# Mutating an antibody Fv against Bacillus subtilis YktA

The starting design is an antibody Fv that sits across the N-terminal loop and adjoining helix of the UPF0223 protein YktA from Bacillus subtilis. Every structure and binding outcome here is computed, not measured.

Target: MEYQYPMNEDWTTEEAVDVIAFFQQVELAYEKGADREELLKAYRRFKEIVPGKAEEKKLCGEFEEQSTYSPYRTVKQARESDHAKIKM

Starting design: VH: EVQLVQSGAEVKKPGSSVKVSCKASGGNFRLDLTSWVRQAPGQGLEWMGVILIVIDKTNYAQKFQGRVTITADESTSTAYMELSSLRSEDTAVYYCAREVTSPSGGYSTIYWGQGTLVTVSS VL: NFMLTQPHSVSESPGKTVTISCTRSSGSIRKSKYQWYQQRPGSAPTTVIYDGTIRPSGVPDRFSGSIDSSSNSASLTISGLKTEDEADYYCQSNDPKRDTYVFGGGTKLTVL

Backbone model:
Amino acid sequence: MEYQYPMNEDWTTEEAVDVIAFFQQVELAYEKGADREELLKAYRRFKEIVPGKAEEKKLCGEFEEQSTYSPYRTVKQARESDHAKIKM
Amino acid sequence: EVQLVQSGAEVKKPGSSVKVSCKASGGNFRLDLTSWVRQAPGQGLEWMGVILIVIDKTNYAQKFQGRVTITADESTSTAYMELSSLRSEDTAVYYCAREVTSPSGGYSTIYWGQGTLVTVSS
Amino acid sequence: NFMLTQPHSVSESPGKTVTISCTRSSGSIRKSKYQWYQQRPGSAPTTVIYDGTIRPSGVPDRFSGSIDSSSNSASLTISGLKTEDEADYYCQSNDPKRDTYVFGGGTKLTVL
């Protein structure tokens, strides 16, 4: 499935890569299943780059609009699950 | 399988420009990072710049700022490096290197092209 | 901006173990990712370690990477040395402040 990732031109290359990696974990969770610890690690890094709740909601909303996958529900399930693999 | 195939060797005169191509196969070209690295005879590896194609973001080493341009063509999965105002010290092997996305998400190993010898002589 | 310092050369006998250091001149070693590349004479580099400690598929398990905060260095260790390991080895990291990449000067490994 080909869509645009939400992007901020002010991010460094490493920041952009790490944001993409978080959204890839969300994709993996819906498609084949994601490793819980890797998903949560990617989310923590995403929050370092995007610490404000308003910007997080905007970016995750844009991603969900394009992909139909929910970053919020995915992170919530990863936090609450005791399974090593998260499958949405 | 990820593979990178570069254009052939070139001989250039001082003051001219060179454009080296790097055709990629495998992986997700749009999401991958493509770097250009050169190596003068008997010398080490020297980073020139990088492109993240999905957002058209380029960064260049300060030494090459103003002389180097890195571009990509998604339709042919080909990255390009153009170096202008060539001097004899630009004689080197030029490599493309591609940091690819992993099947488990995120970025992983780096693949290297075979190299392109550019000789600058009068 | 910082430098990555490697020994110019190292040598060791087949079957033995060698460690190649890569010392970061400023900033914490733990805040950046480190790659190790092998370059045999006349060939393109290949990746033997990425992200400090991870081997790409196809790289023998006798290659390992490590990070040491106390010396602010990354290391490549090659055990069970073979003559085919004779090559130049480069470490590489990033400068997050300038959004640029930095290579070490390279280390020539001789297997006697």

Binder residues carry H: (heavy) or L: (light), target residues have no prefix, and numbering is sequential along each chain.

CDR-H1 reaches Q4, Y5, T13 and V17, while CDR-H2 meets M7 and W11 through T13. CDR-H3 touches V17, Q24 and Q25, and CDR-L3 covers T12 through E14. Each step mutates the parent sequence, the best design so far, and is compared with it.

## Step 1: H:R30L/H:N59Q/H:G106M

What happens when all three heavy-chain CDRs change?

Prediction: Computed binding goes down sharply. The original residues hydrogen-bond to Q4, T13 and Q24, respectively. The mutant cannot be placed reliably, so its contacts offer no explanation.

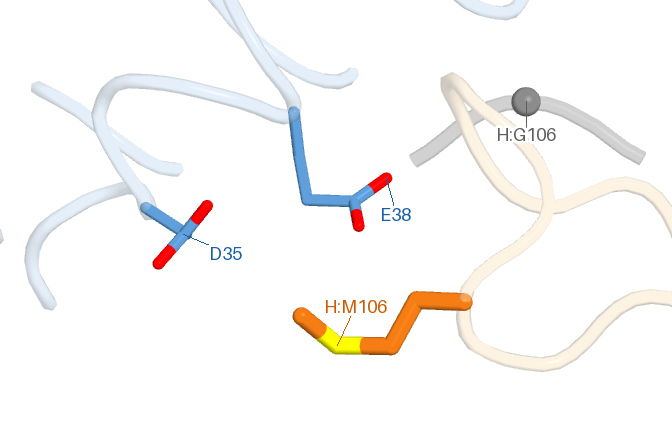
H:G106M near target D35 and E38, with the old binder overlaid on the new pose (old side chain gray, new orange, target blue). Each close-up shows one of several predicted models, with close polar atoms joined by dashes; the text counts only contacts that most of the models share.

## Step 2: H:V54I/H:S102P/H:S108A

What comes of enlarging a valine and replacing two serines?

Prediction: The calculation favors this, and it becomes the parent sequence. H:V54 only grazes Q4 and I20, whereas H:I54 packs against M7, plausibly a good hydrophobic match. Positions H:102 and H:108 make no stable contact before or after, but the pose shifts, so the credit cannot be assigned.

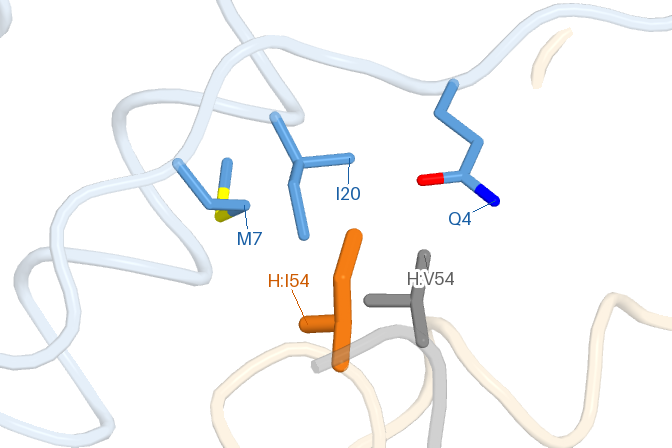
H:V54I with target Q4, M7 and I20.

## Step 3: H:I55F/H:P103Y

How do two new aromatic rings fare?

Prediction: Modelled binding is weaker. H:F55 adds I20 to the isoleucine's contacts with M7 and A16, and H:Y103 hydrogen-bonds to Q24, which the proline only brushes. However, the pose shifts, parting H:L31 from Y5 and I20, and H:I54 from M7. Those losses may outweigh the gains.

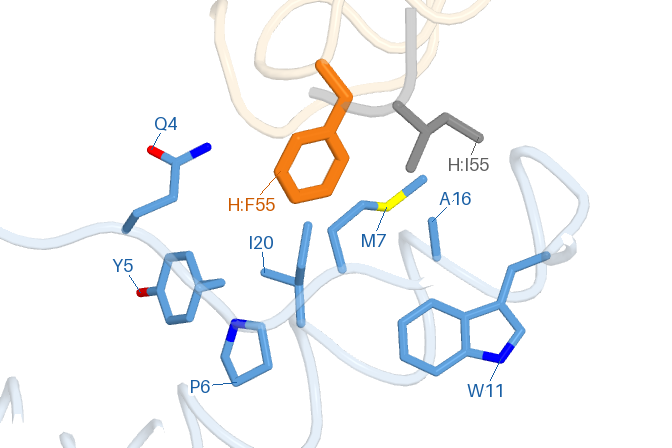
H:I55F among target Y5, M7, A16 and I20.

## Step 4: H:I55F/H:P103Y/L:Y34V

What if a light-chain valine joins that pair?

Prediction: Predicted affinity decreases. H:F55 again gains I20, and H:Y103 now reaches Q24, Q25 and L28, but the binder moves and H:I54 loses M7. Neither residue at L:34 holds a target contact.

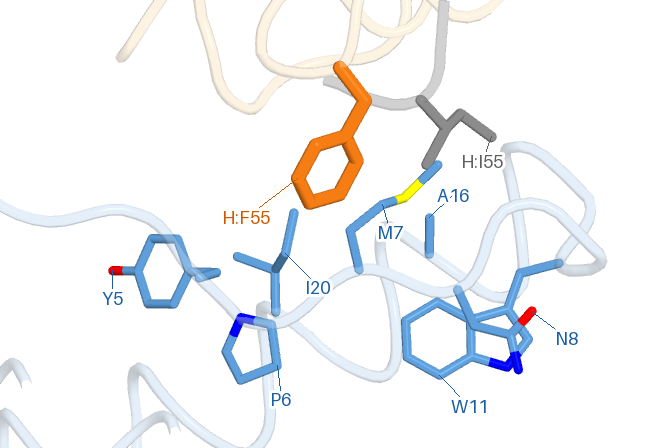
H:I55F beside target M7, W11, A16 and I20.

## Step 5: H:L33G/H:K57R/L:Y101H

What follows from changing three residues around T13?

Prediction: The design is far less likely to bind, by the model. Glycine gives up the packing of H:L33 on T13 and V17, and histidine loses the hydrogen bonds of L:Y101 to T13 and E14. In the shifted pose, H:R57 keeps the bond to the W11 backbone and adds one to N8, apparently too little compensation.

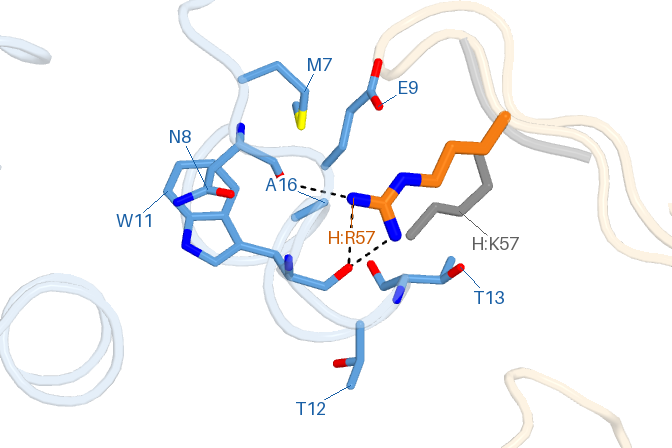
H:K57R near target N8, W11 and T13, with the old binder overlaid on the new pose.

## Step 6: H:S104D/L:K97S

Does adding an acid and removing a lysine matter?

Prediction: Computed binding goes down. Either residue at H:104 just skims L28, and L:97 has no lasting contact. Elsewhere, L:K33 stops packing on E14. The contacts explain little, though extra negative charge may suit this acidic target poorly.

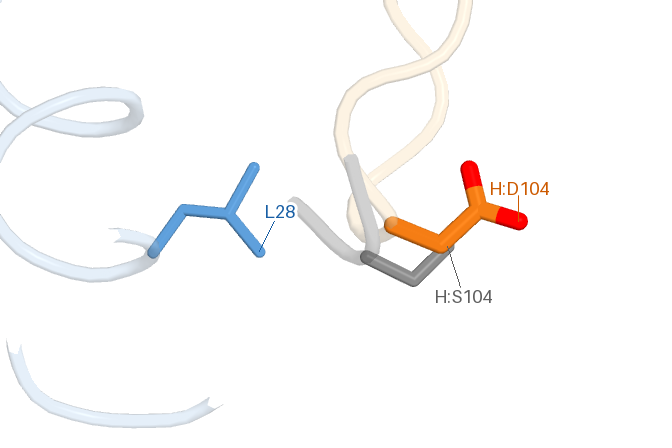
H:S104D beside target L28.

## Step 7: H:T101Y/H:P103F/H:Y107R

What does redistributing the aromatics of CDR-H3 do?

Prediction: The calculation strongly disfavors it. H:Y101 firms up a marginal contact with V17, H:F103 stays at the fringe of Q24, and H:R107 loses the tyrosine's packing on E38. The pose shifts and CDR-H2 loses contacts with M7, A16 and W11, which may be the larger cost.

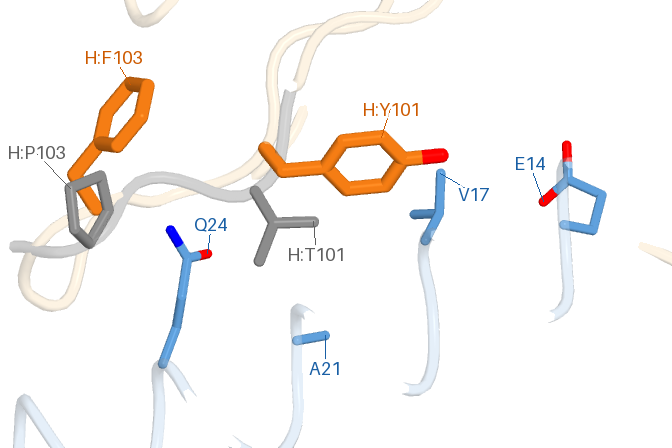
H:T101Y/H:P103F with target V17, A21 and Q24.

## Step 8: H:Y107H/L:D51W/L:D99L

What if two aspartates turn hydrophobic and a tyrosine becomes histidine?

Prediction: Predicted binding is much weaker, and no dependable pose emerges. In the parent sequence, H:Y107 rests on E38, L:D51 forms a salt bridge with K41, and L:D99 hydrogen-bonds to T13. Tryptophan and leucine cannot reproduce those aspartate interactions, a likely contributor.

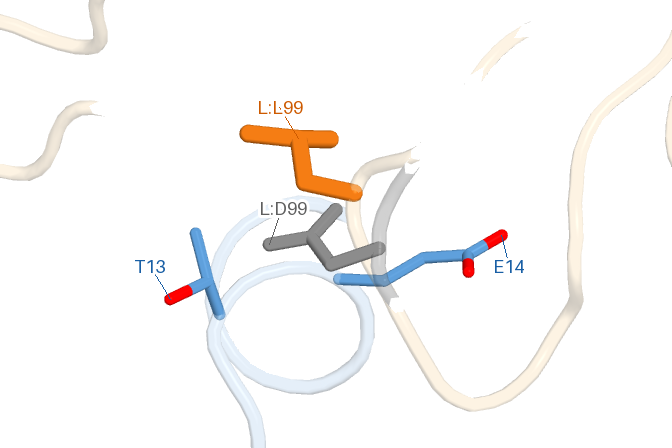
L:D99L near target T13 and E14, with the old binder overlaid on the new pose.

## Step 9: H:N28S/H:I55F/H:G106L/L:N94H

How does phenylalanine at H:55 fare in different company?

Prediction: Predicted affinity increases greatly, giving a new parent sequence. H:F55 extends beyond M7 and A16 to Q4, Y5 and I20, bridging loop and helix. L:H94 keeps the asparagine's E14 contact and adds T12, while H:28 and H:106 remain without steady contacts.

No mutation is isolated here, but the result suggests that the losses in steps 3 and 4 involve H:P103Y, alone or paired with the phenylalanine.

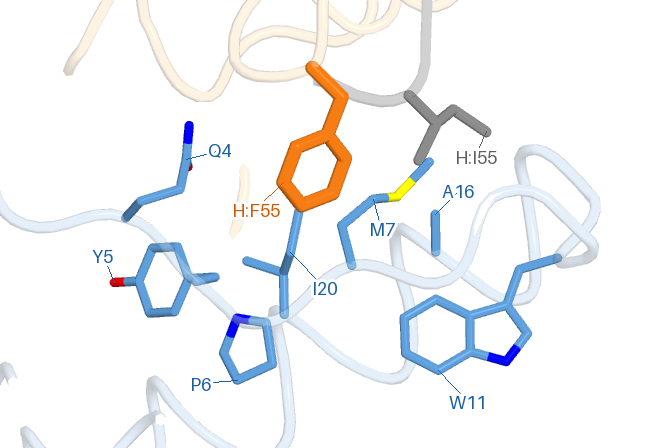
H:I55F with target Q4, Y5, M7, A16 and I20.

## Step 10: H:P102A/L:Y101G

What is the effect of trimming two side chains?

Prediction: Computed binding drops steeply. Alanine loses the proline's packing on Q24, and glycine loses the tyrosine's packing and hydrogen bond with E14. Together with step 5, this suggests that L:Y101 matters, though it never changes alone.

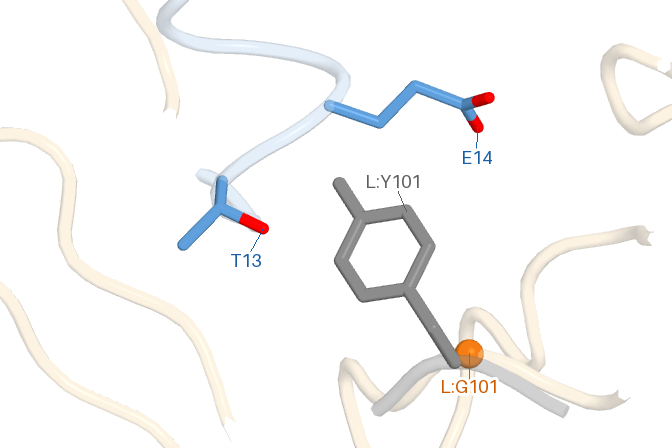
L:Y101G beside target T13 and E14.

## Step 11: H:L33M/H:P102H

How are methionine and histidine received here?

Prediction: The pair is disfavored by the calculation. H:M33 packs on T13 as leucine does, but H:H102 loses Q24, and CDR-H2 loses contacts with Q4. Proline's rigid ring may help hold CDR-H3 in shape.

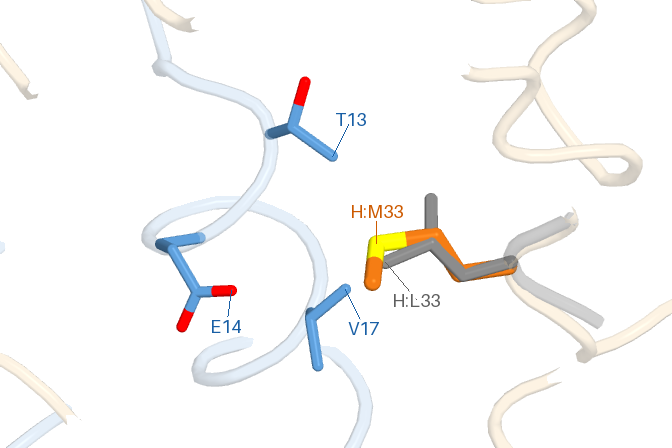
H:L33M with target T13, E14 and V17.

## Step 12: H:E99R/H:S104D/L:K33P

What happens when the binder's charges are rearranged?

Prediction: Predicted binding is stronger, and these mutations are carried forward. H:E99 sits close to the like-charged E14, whereas H:R99 forms a salt bridge with it. L:K33P trades salt bridges to E14 and D18 for packing on E14, and H:D104 comes just within reach of L28. Turning repulsion into attraction is the likeliest benefit, though it is not tested separately.

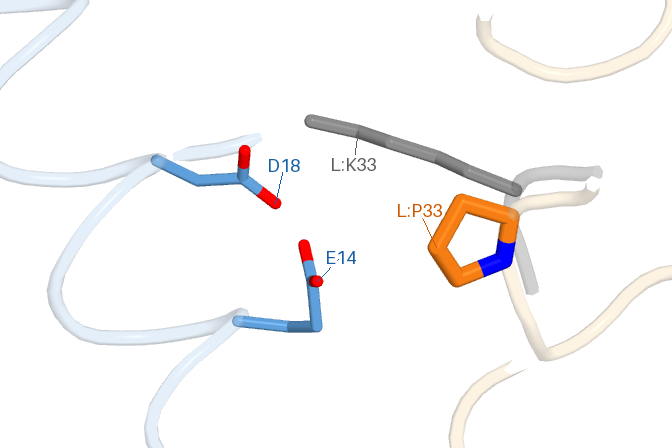
L:K33P beside target E14 and D18.

## Step 13: H:I110V/L:Y34V

Do two valines make a difference?

Prediction: Computed binding goes up slightly, and this becomes the parent sequence. Neither position steadily touches the target before or after. A like-charge approach between H:E74 and E2 disappears, but the contacts give no clear cause.

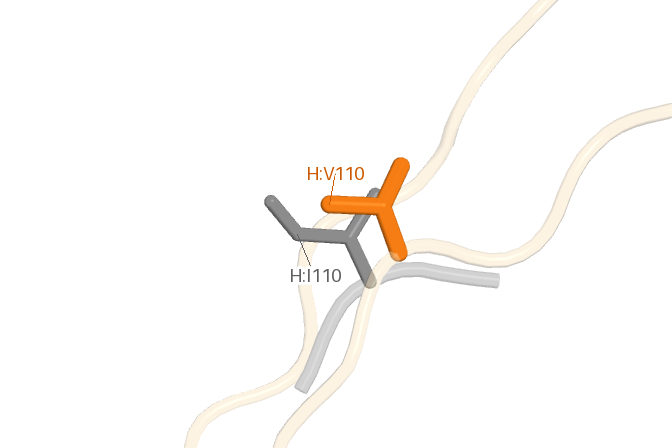
H:I110V, with no target residue close enough to draw.

## Step 14: H:F55Y/H:K57L/H:P103T

What if the ring gains a hydroxyl while a lysine and a proline are replaced?

Prediction: By the model, binding is much less likely. H:Y55 hydrogen-bonds to the backbone of Y5 and P6 but stops packing on them and on A16. H:L57 loses the lysine's hold on W11, T12 and T13. H:T103 gives up the proline's Q24 packing and backbone bond to Q25. Any of these losses could contribute.

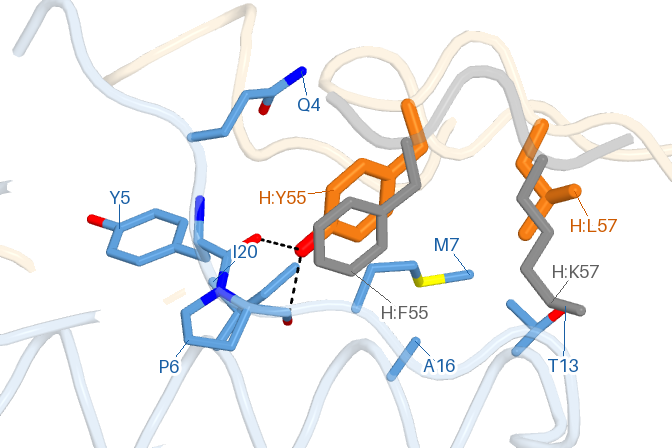
H:F55Y/H:K57L with target Y5, P6, M7, T13 and A16.

## The resulting design

The best design comes from step 13 and carries the mutations of steps 2, 9, 12 and 13. Its predicted binding is far stronger than the starting design's, and its interface is modelled with confidence.

Final design: VH: EVQLVQSGAEVKKPGSSVKVSCKASGGSFRLDLTSWVRQAPGQGLEWMGVILIIFDKTNYAQKFQGRVTITADESTSTAYMELSSLRSEDTAVYYCARRVTPPDGLYATVYWGQGTLVTVSS VL: NFMLTQPHSVSESPGKTVTISCTRSSGSIRKSPVQWYQQRPGSAPTTVIYDGTIRPSGVPDRFSGSIDSSSNSASLTISGLKTEDEADYYCQSHDPKRDTYVFGGGTKLTVL

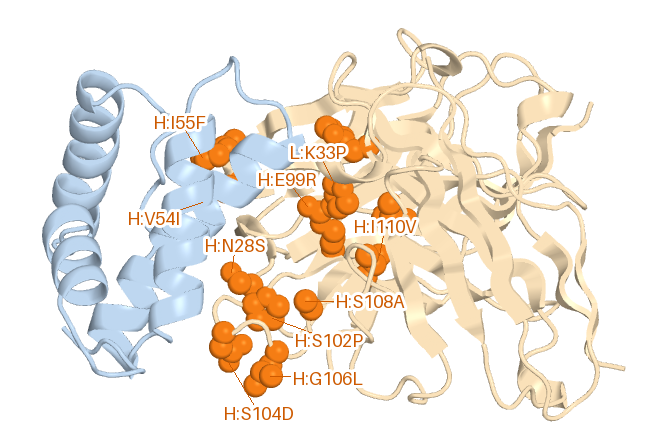
The whole final complex, with the target pale blue, the binder pale orange and side chains that differ from the start as orange spheres.

## What does YktA want from a binder?

The predictions favor hydrophobic cover where the target's loop meets its helix. H:F55 spans Y5, P6, M7, A16 and I20, supported by aliphatic H:L31, H:L52 and H:I54.

Around W11 through E14, they favor matched polar partners: H:K57 for the W11 backbone, L:D99 for T13, and positive H:R99 with hydrogen-bonding L:Y101 for E14. H:L33, L:P33 and L:H94 add packing there. At the edges, H:R30 holds E2 and Y3, while compact H:P103 meets Q24 and Q25.

Because mutations always come in groups, the cautions are inferences. The predictions argue against an acid facing E14, glycine at H:33 or L:101, large aromatics at H:103, replacing H:P102, and leucine in place of the hydrogen-bonding residues at H:30, H:57 or L:99.